Reading a minibinder's interface with a Rhizobium SMI1/KNR4 family protein

The target, an SMI1/KNR4 family protein from Rhizobium or possibly one domain of it: MEAKTVWAWYKQFSHDPAAVYDRISENFLKRVDPAEIARFKDEFGPVIPEVYERFLIEIGAGRLTEDITHKTTIAYYNCFPSPSEIAEILRRETVDWLIYPEFIDDDEIPCFELHNSSVLVFKKGEDAIYFPFGVTKFADSFDEFLFKLMSDCEFYTHRD

The starting binder, 63 residues long: PTAKEQIDALQGKIVKQIHEALKILVKQFDVDDLIEIAKNSPALDQVTADSIIMVLKLLKREQ

The two are predicted to dock like this:
Amino acid sequence: MEAKTVWAWYKQFSHDPAAVYDRISENFLKRVDPAEIARFKDEFGPVIPEVYERFLIEIGAGRLTEDITHKTTIAYYNCFPSPSEIAEILRRETVDWLIYPEFIDDDEIPCFELHNSSVLVFKKGEDAIYFPFGVTKFADSFDEFLFKLMSDCEFYTHRD
Amino acid sequence: PTAKEQIDALQGKIVKQIHEALKILVKQFDVDDLIEIAKNSPALDQVTADSIIMVLKLLKREQ
Repeated sequence: MEAKTVWAWYKQFSHDPAAVYDRISENFLKRVDPAEIARFKDEFGPVIPEVYERFLIEIGAGRLTEDITHKTTIAYYNCFPSPSEIAEILRRETVDWLIYPEFIDDDEIPCFELHNSSVLVFKKGEDAIYFPFGVTKFADSFDEFLFKLMSDCEFYTHRD
Repeated sequence: PTAKEQIDALQGKIVKQIHEALKILVKQFDVDDLIEIAKNSPALDQVTADSIIMVLKLLKREQ
């Protein structure tokens, strides 16, 4: 698996941190100011895997709202949360339409929102991607997750 | 609101309804048996099965 090739594909959707939301770019990732990550670490410590921090800074947080072929009107709410969105979940703050905060285990860090308002998580000390509580491992690393997602925007719905 | 936003809100409501139904089921059935059924049901896609199993694991922890 070639991590540089995968990251380059996602970079085409990357926007400046100051960018205003833009309906023209259906896939919209906004780069995170490193100062925002520093403030997150002040509150929670270095709990976000370094690879995800790099992804947020270099490529961005936000939504991938179409499949890669732009053939469907049905939205996939494939979303990489920003540090502030992760902070809301870690504080166990109720959000009306996302997920119940209690559906994240104590050692889990949200990294991706699915179309049914569930999240996928890192586990502490890993960058593998899981459904919460270790129900399913979707990828052995974040780079592998990005590759699978690039190849099929709903790969996580398929049974073995 | 767009049609997409309305469909997403409906999906969130469906997940909430599944959670409430599972709270009732764990009072009547062994949680481990319910997990095994969800794992092996061919009618469920992976995300739906995983969501059910996740809630069952949480409810088991609370027992």

The site is built largely from target loops. It offers a hydrophobic surface formed by Tyr100, Phe103, Phe131, Pro132, Phe133 and Val135, with charged residues such as Asp105 nearby, and a C-terminal stretch running from Tyr156 to Arg159. The binder lays helix 4 across this site, with further contacts from helices 1 to 3 and its loops.

All structures and changes in binding here come from computation, and none from experiment. Each variant is made from the parent, meaning the best design so far, and compared with it. Replacements always refer to the binder.

Q: What does Val55→Glu do in helix 4?

A: The modelled interaction gets much weaker. Val55 rests against the ring of target Phe103, whereas the variant has no reliable placement on the target. The likely cost is putting a carboxylate, which needs water or a polar partner, against a nonpolar surface. The parent stays.

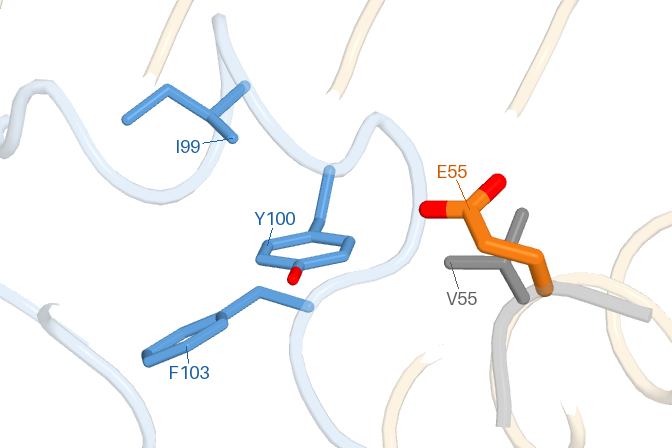
Val55→Glu near target Ile99, Tyr100 and Phe103, with the old side chain gray, the new one orange and target residues blue, as in all the close-ups. In every panel, a dashed line is a polar contact in that particular model; only those that persist from model to model count as bonds in the text.

Q: How does Ile53→Leu + Met54→Leu, also in helix 4, compare?

A: This variant is expected to be a weaker binder and is set aside. In the parent, Ile53 touches target Val135, and Met54 nestles among target Phe103, Phe131, Pro132 and Phe133. The new arrangement is uncertain. Branched leucine may fit that aromatic cluster less well than flexible methionine, though the paired change cannot establish this.

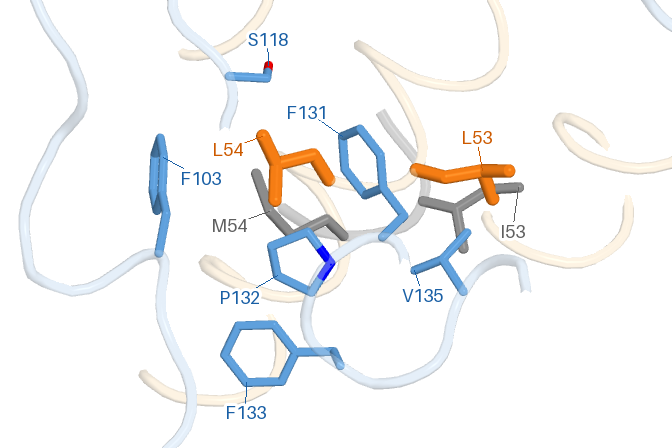
Ile53→Leu + Met54→Leu, overlaid on the parent's pose, with target Phe103, Phe131, Phe133 and Val135.

Q: What follows from Lys4→Val + Asp45→Thr, in helix 1 and the loop before helix 4?

A: The modelled interaction weakens sharply, so neither is kept. Lys4 lies against target Tyr77, while Asp45 only grazes target Thr157 and Arg159. Valine may be too short to reach the tyrosine, and threonine removes a negative charge near the arginine. Without a dependable model of the complex, either could be responsible.

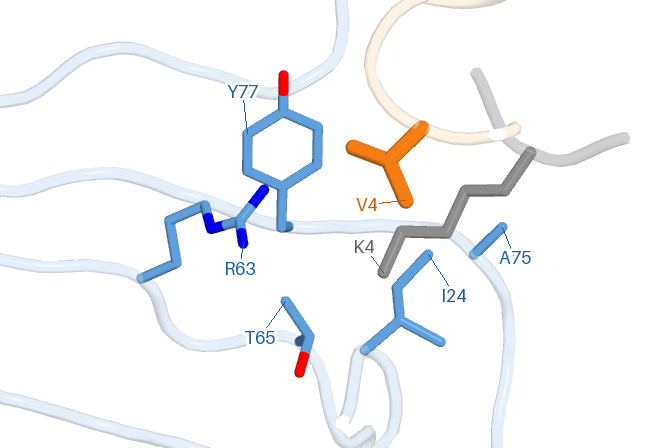
Lys4→Val with target Tyr77, Ala75 and Arg63.

Q: What about Asp50→Leu + Arg61→His in helix 4?

A: A much weaker binder is expected, and the parent stands. Asp50 hydrogen-bonds to target Thr136 while touching target Phe131 and Val135. Arg61 forms a salt bridge with target Asp105 and leans on target Phe133. The variant's position is unresolved, but leucine's side chain cannot hydrogen-bond, and histidine is shorter than arginine and mostly uncharged. Both losses plausibly matter.

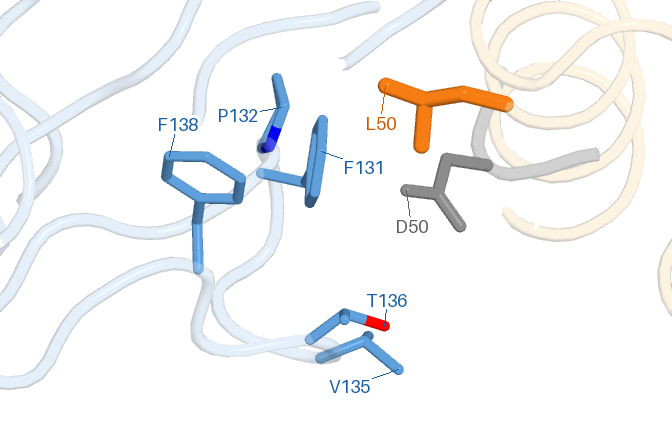
Asp50→Leu with target Phe131, Val135 and Thr136.

Q: What happens with the loop replacement Asp45→Val alone?

A: The modelled interaction gets much weaker, with no settled binding arrangement, and valine is dropped. The light contact of Asp45 with target Thr157 and Arg159 does not explain so large an effect. Aspartate often caps the start of a helix, so it may organize helix 4 or favor the nearby arginine through its charge. Valine and the earlier threonine are both uncharged and branch close to the backbone.

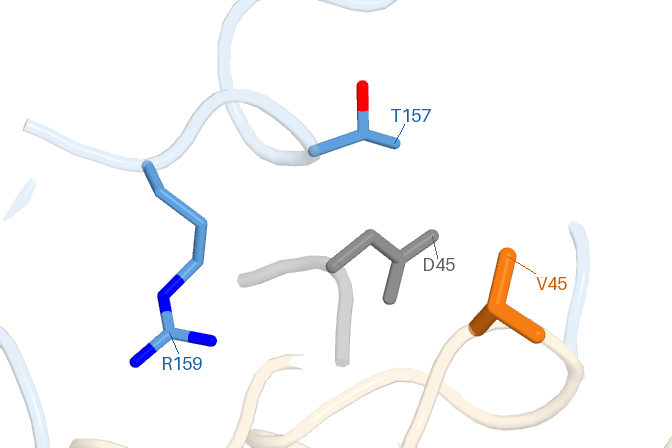
Asp45→Val, overlaid on the parent's pose, with target Thr157 and Arg159.

Q: How does helix 4 take Ile53→Arg?

A: The modelled interaction is about unchanged. Arginine keeps isoleucine's contact with target Val135 and adds a hydrogen bond to that residue's backbone, while binder Lys57 also comes to touch it. The position seems open enough to accept a long charged side chain, but the added contacts bring no clear benefit. The parent keeps Ile53.

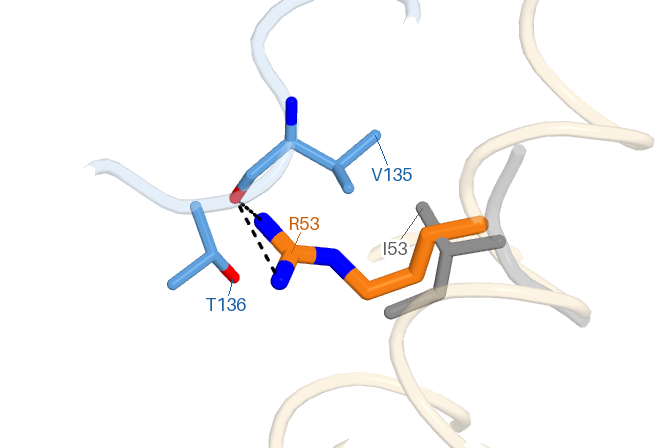
Ile53→Arg with target Val135 and Thr136.

Q: What is the effect of Leu44→Glu, in the loop before helix 4?

A: The variant is expected to be a far weaker binder and goes no further. Leu44 hydrogen-bonds to target Arg159 through its backbone, and the variant cannot be placed with confidence. Glutamate has the same backbone atoms, so the contact alone offers no explanation. A hydrophobic side chain here may help hold the loop in shape.

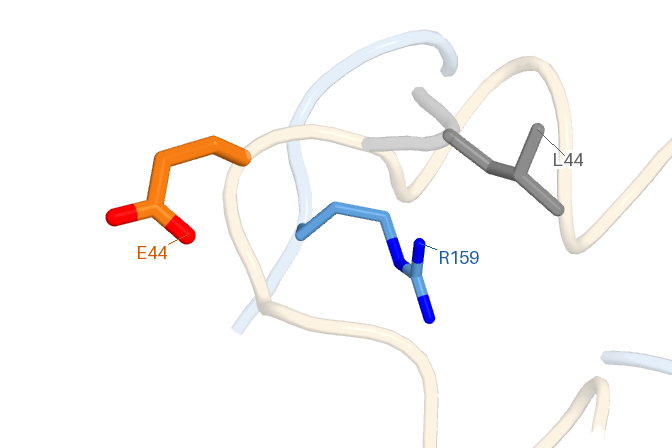
Leu44→Glu, overlaid on the parent's pose, with target Arg159.

Q: What comes of Gln46→Tyr + Val47→Asn at the start of helix 4?

A: The modelled interaction becomes much weaker, and the pair is discarded. Gln46 hydrogen-bonds to target Thr136 and Arg159, touches target Phe138, and pairs backbone to backbone with target Thr157. Val47 sits against target Leu114, Tyr156 and Thr157. No trustworthy complex emerges. A bulky ring may disrupt the polar network, and asparagine may suit the nonpolar patch poorly, but their effects cannot be separated.

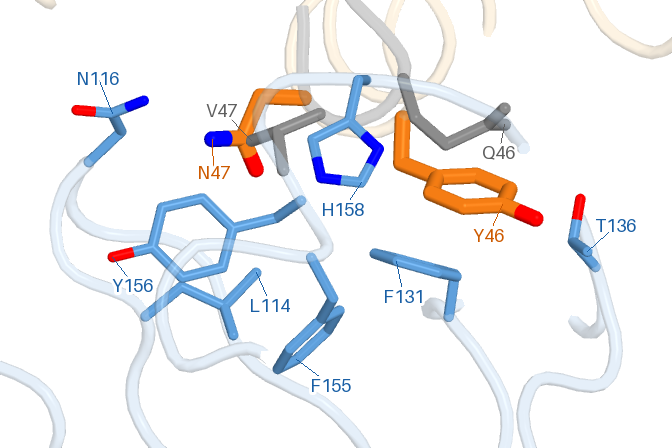
Gln46→Tyr + Val47→Asn with target Leu114, Thr136, Tyr156 and His158.

Q: How does His19→Phe + Arg61→Val, in helices 2 and 4, fare?

A: It is expected to be a much weaker binder, leaving the parent in place. His19 lies against target Phe103, and Arg61 pairs with target Asp105. The variant's contacts are unclear, but phenylalanine gives up histidine's polar nitrogens and valine cannot form a salt bridge. Either change might account for the decline.

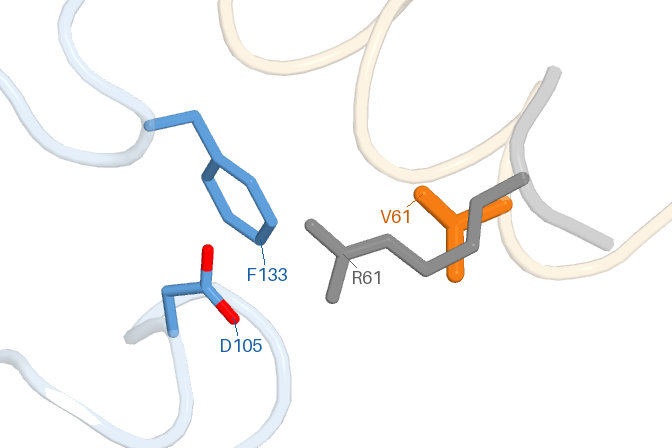
Arg61→Val, overlaid on the parent's pose, with target Asp105 and Phe133.

Q: What does Leu44→Ile + Arg61→His do?

A: The modelled interaction is far weaker, and neither replacement carries forward. The backbone bond from Leu44 to target Arg159 and the salt bridge from Arg61 to target Asp105 can no longer be traced reliably. Isoleucine stays hydrophobic, but branching nearer the backbone could alter the loop. Histidine may instead fall short of the aspartate, or both may contribute.

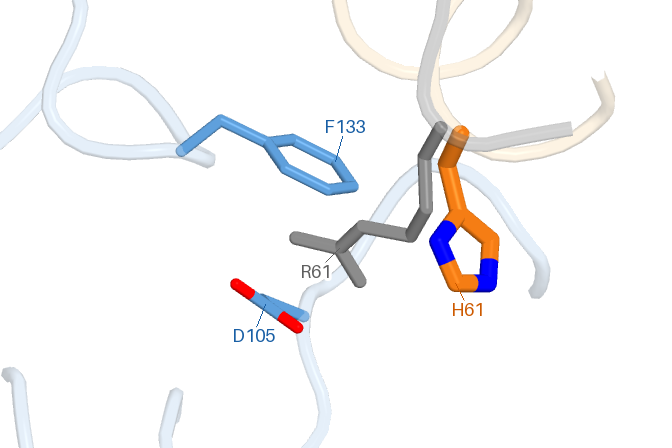
Arg61→His, overlaid on the parent's pose, with target Asp105 and Phe133.

Q: What results from reversing two charges with Lys39→Glu + Arg61→Glu?

A: A far weaker binder is expected, so the parent remains. Lys39, in helix 3, uses its backbone to hydrogen-bond to target Arg159. The variant has no well-defined placement, but Glu61 would put a negative charge where arginine pairs with target Asp105. Repulsion is a reasonable inference, although Arg61 is never replaced alone.

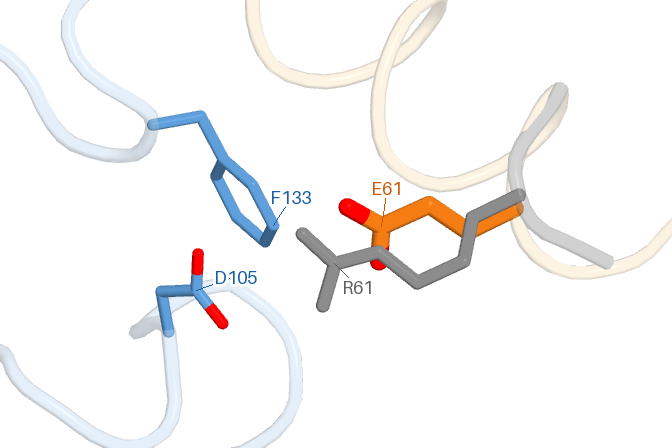
Arg61→Glu, overlaid on the parent's pose, with target Asp105 and Phe133.

Q: What happens with Val47→Pro in the first turn of helix 4?

A: The modelled interaction gets weaker, and proline is not retained. Valine's fit against target Leu114, Tyr156 and Thr157 gives way to an uncertain arrangement. Proline is often tolerated in a helix's first turn, but its ring probably fills this space differently from valine's two methyl groups.

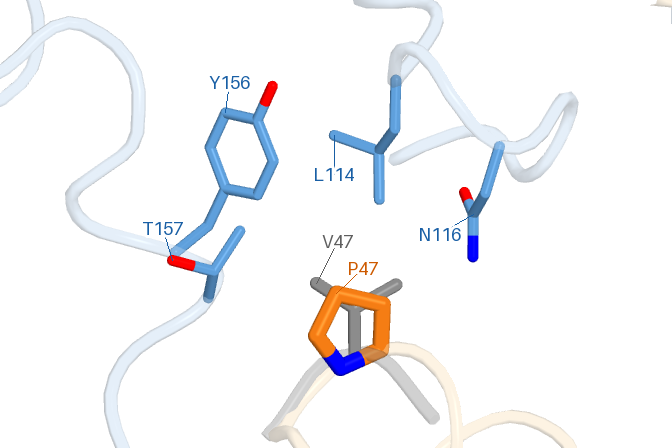
Val47→Pro with target Leu114, Tyr156 and Thr157.

Q: And Val47→Arg at the same position?

A: This is expected to be a weaker binder than the parent, which keeps valine. Again the model cannot settle on a complex. Arginine brings length and charge to the patch around target Leu114 and Tyr156. Together with the proline and asparagine variants, this suggests a preference for a compact, branched, nonpolar side chain.

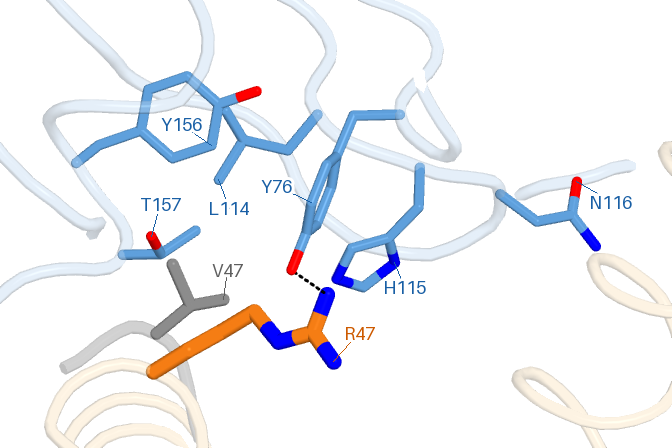
Val47→Arg with target Leu114, His115, Tyr156 and Thr157.

Q: What do Glu5→Leu + Val15→Phe, in helices 1 and 2, change?

A: The modelled interaction stays roughly level. Neither original residue has a persistent contact with the target, and Leu5 gains none. Phe15 reaches target Tyr100, and binder Gln11 picks up a contact with target Asn116. These additions may be too peripheral to help, or may be offset elsewhere. The parent is unchanged.

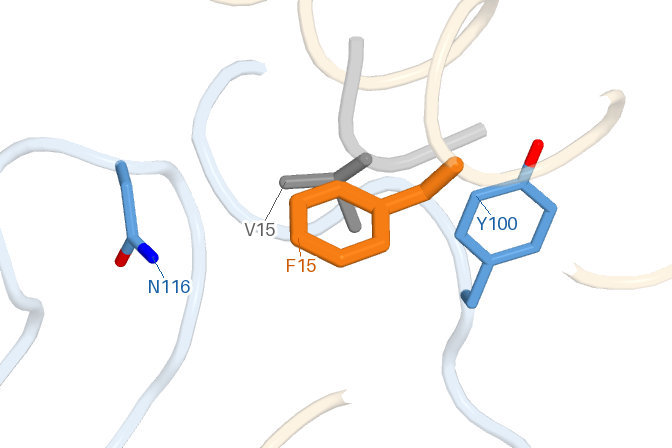
Val15→Phe with target Tyr100 and Asn116.

Q: What does His19→Ile do by itself in helix 2?

A: The modelled interaction weakens greatly, and His19 is retained. Histidine's ring meets target Phe103, while the isoleucine variant finds no convincing placement. Since the earlier variant containing Phe19 also fares badly, hydrophobicity alone seems insufficient. The position may need a ring that is both flat and polar.

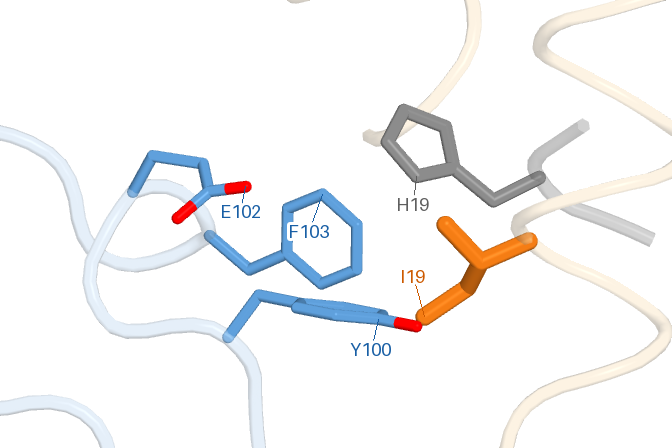
His19→Ile, overlaid on the parent's pose, with target Tyr100, Glu102 and Phe103.

Q: What follows from Lys16→Pro + Leu44→Tyr, in helix 2 and the loop before helix 4?

A: The modelled interaction gets much stronger, and this variant becomes the parent. Pro16 touches target Tyr100 as lysine did, and Tyr44 preserves the backbone hydrogen bond to target Arg159. The differences lie elsewhere. Binder Ile14 now meets target Asn116, and binder Val15 forms a backbone-to-backbone hydrogen bond with Asn116 and touches target Ser117. Binder Gln46 loses its contact with target Phe138.

Proline may fix the start of helix 2 in a shape that presents the neighboring backbone to the target. Tyrosine may support its loop with a large, mostly nonpolar side chain, in a way that glutamate and perhaps isoleucine do not. Neither is tested alone, so the gain belongs to the pair.

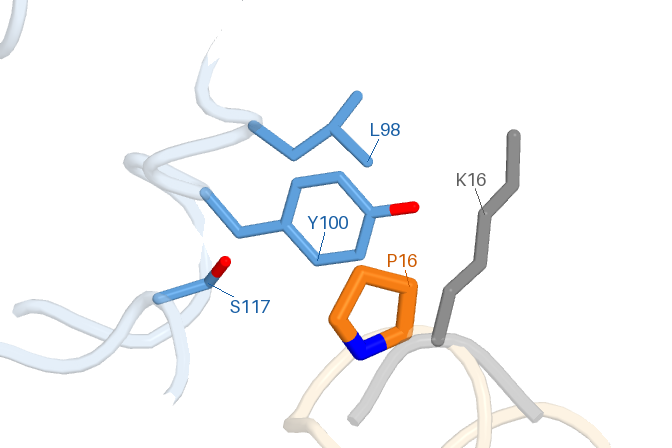
Lys16→Pro with target Leu98, Tyr100 and Ser117.

Q: With Pro16 and Tyr44 in place, what does Leu58→Lys do in helix 4?

A: The variant is expected to be a stronger binder and becomes the parent. Leu58 rests against target Glu102, Phe103 and Phe133. Lysine keeps contact with both phenylalanines and hydrogen-bonds to the backbone of Glu102. A nonpolar stem with a polar tip appears to suit this spot, despite the like charge of target Arg92 close by.

Elsewhere, binder Ile14 reaches target Trp97, binder Pro16 touches target Asp96, and binder His19 hydrogen-bonds to target Tyr100. Binder Val15 loses target Ser117, and binder Lys57 stops resting against target Phe133 and Val135, though its hydrogen bond to the Phe133 backbone remains. Some of the gain may therefore come from a small resettling of the interface.

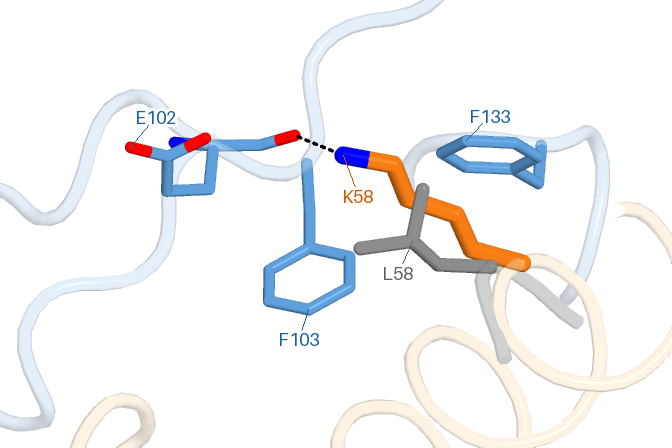
Leu58→Lys with target Glu102, Phe103 and Phe133.

The best design overall carries Lys16→Pro + Leu44→Tyr + Leu58→Lys. It has a confidently modelled interface and is expected to be a much stronger binder than the starting design.

Its sequence: PTAKEQIDALQGKIVPQIHEALKILVKQFDVDDLIEIAKNSPAYDQVTADSIIMVLKKLKREQ

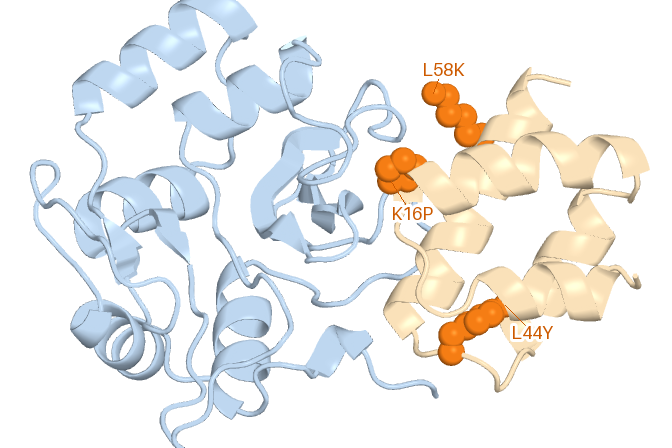
The whole final complex, with the target pale blue, the binder pale orange and the side chains that differ from the start shown as orange spheres.

For this target, the predictions favor a nonpolar face on helix 4, with binder Met54 and Val55 on the aromatic surface around target Phe103, and compact Val47 against target Leu114 and Tyr156. Polar contacts surround that face: binder Asp50 to target Thr136, binder Gln46 to target Thr157 and Arg159, binder Lys58 to the backbone of target Glu102, and binder Arg61 to target Asp105. The evidence for Gln46, Asp50, Met54 and Arg61 comes from their contacts and from paired replacements only.

Beyond that helix, the predictions favor the polar ring of binder His19 beside target Tyr100 and Phe103, and Asp45 in the loop that meets target Arg159. They also favor binder Pro16 and Tyr44 together, with backbone hydrogen bonds to target Asn116 and Arg159. Binder position 53 accepts isoleucine or arginine about equally.

The predictions disfavor glutamate at binder positions 44 and 55, valine at 45, proline or arginine at 47, isoleucine at 19 and, less certainly, loss of the positive charge at 61. An added contact is not always a predicted gain, and a residue with little side-chain contact can still matter greatly.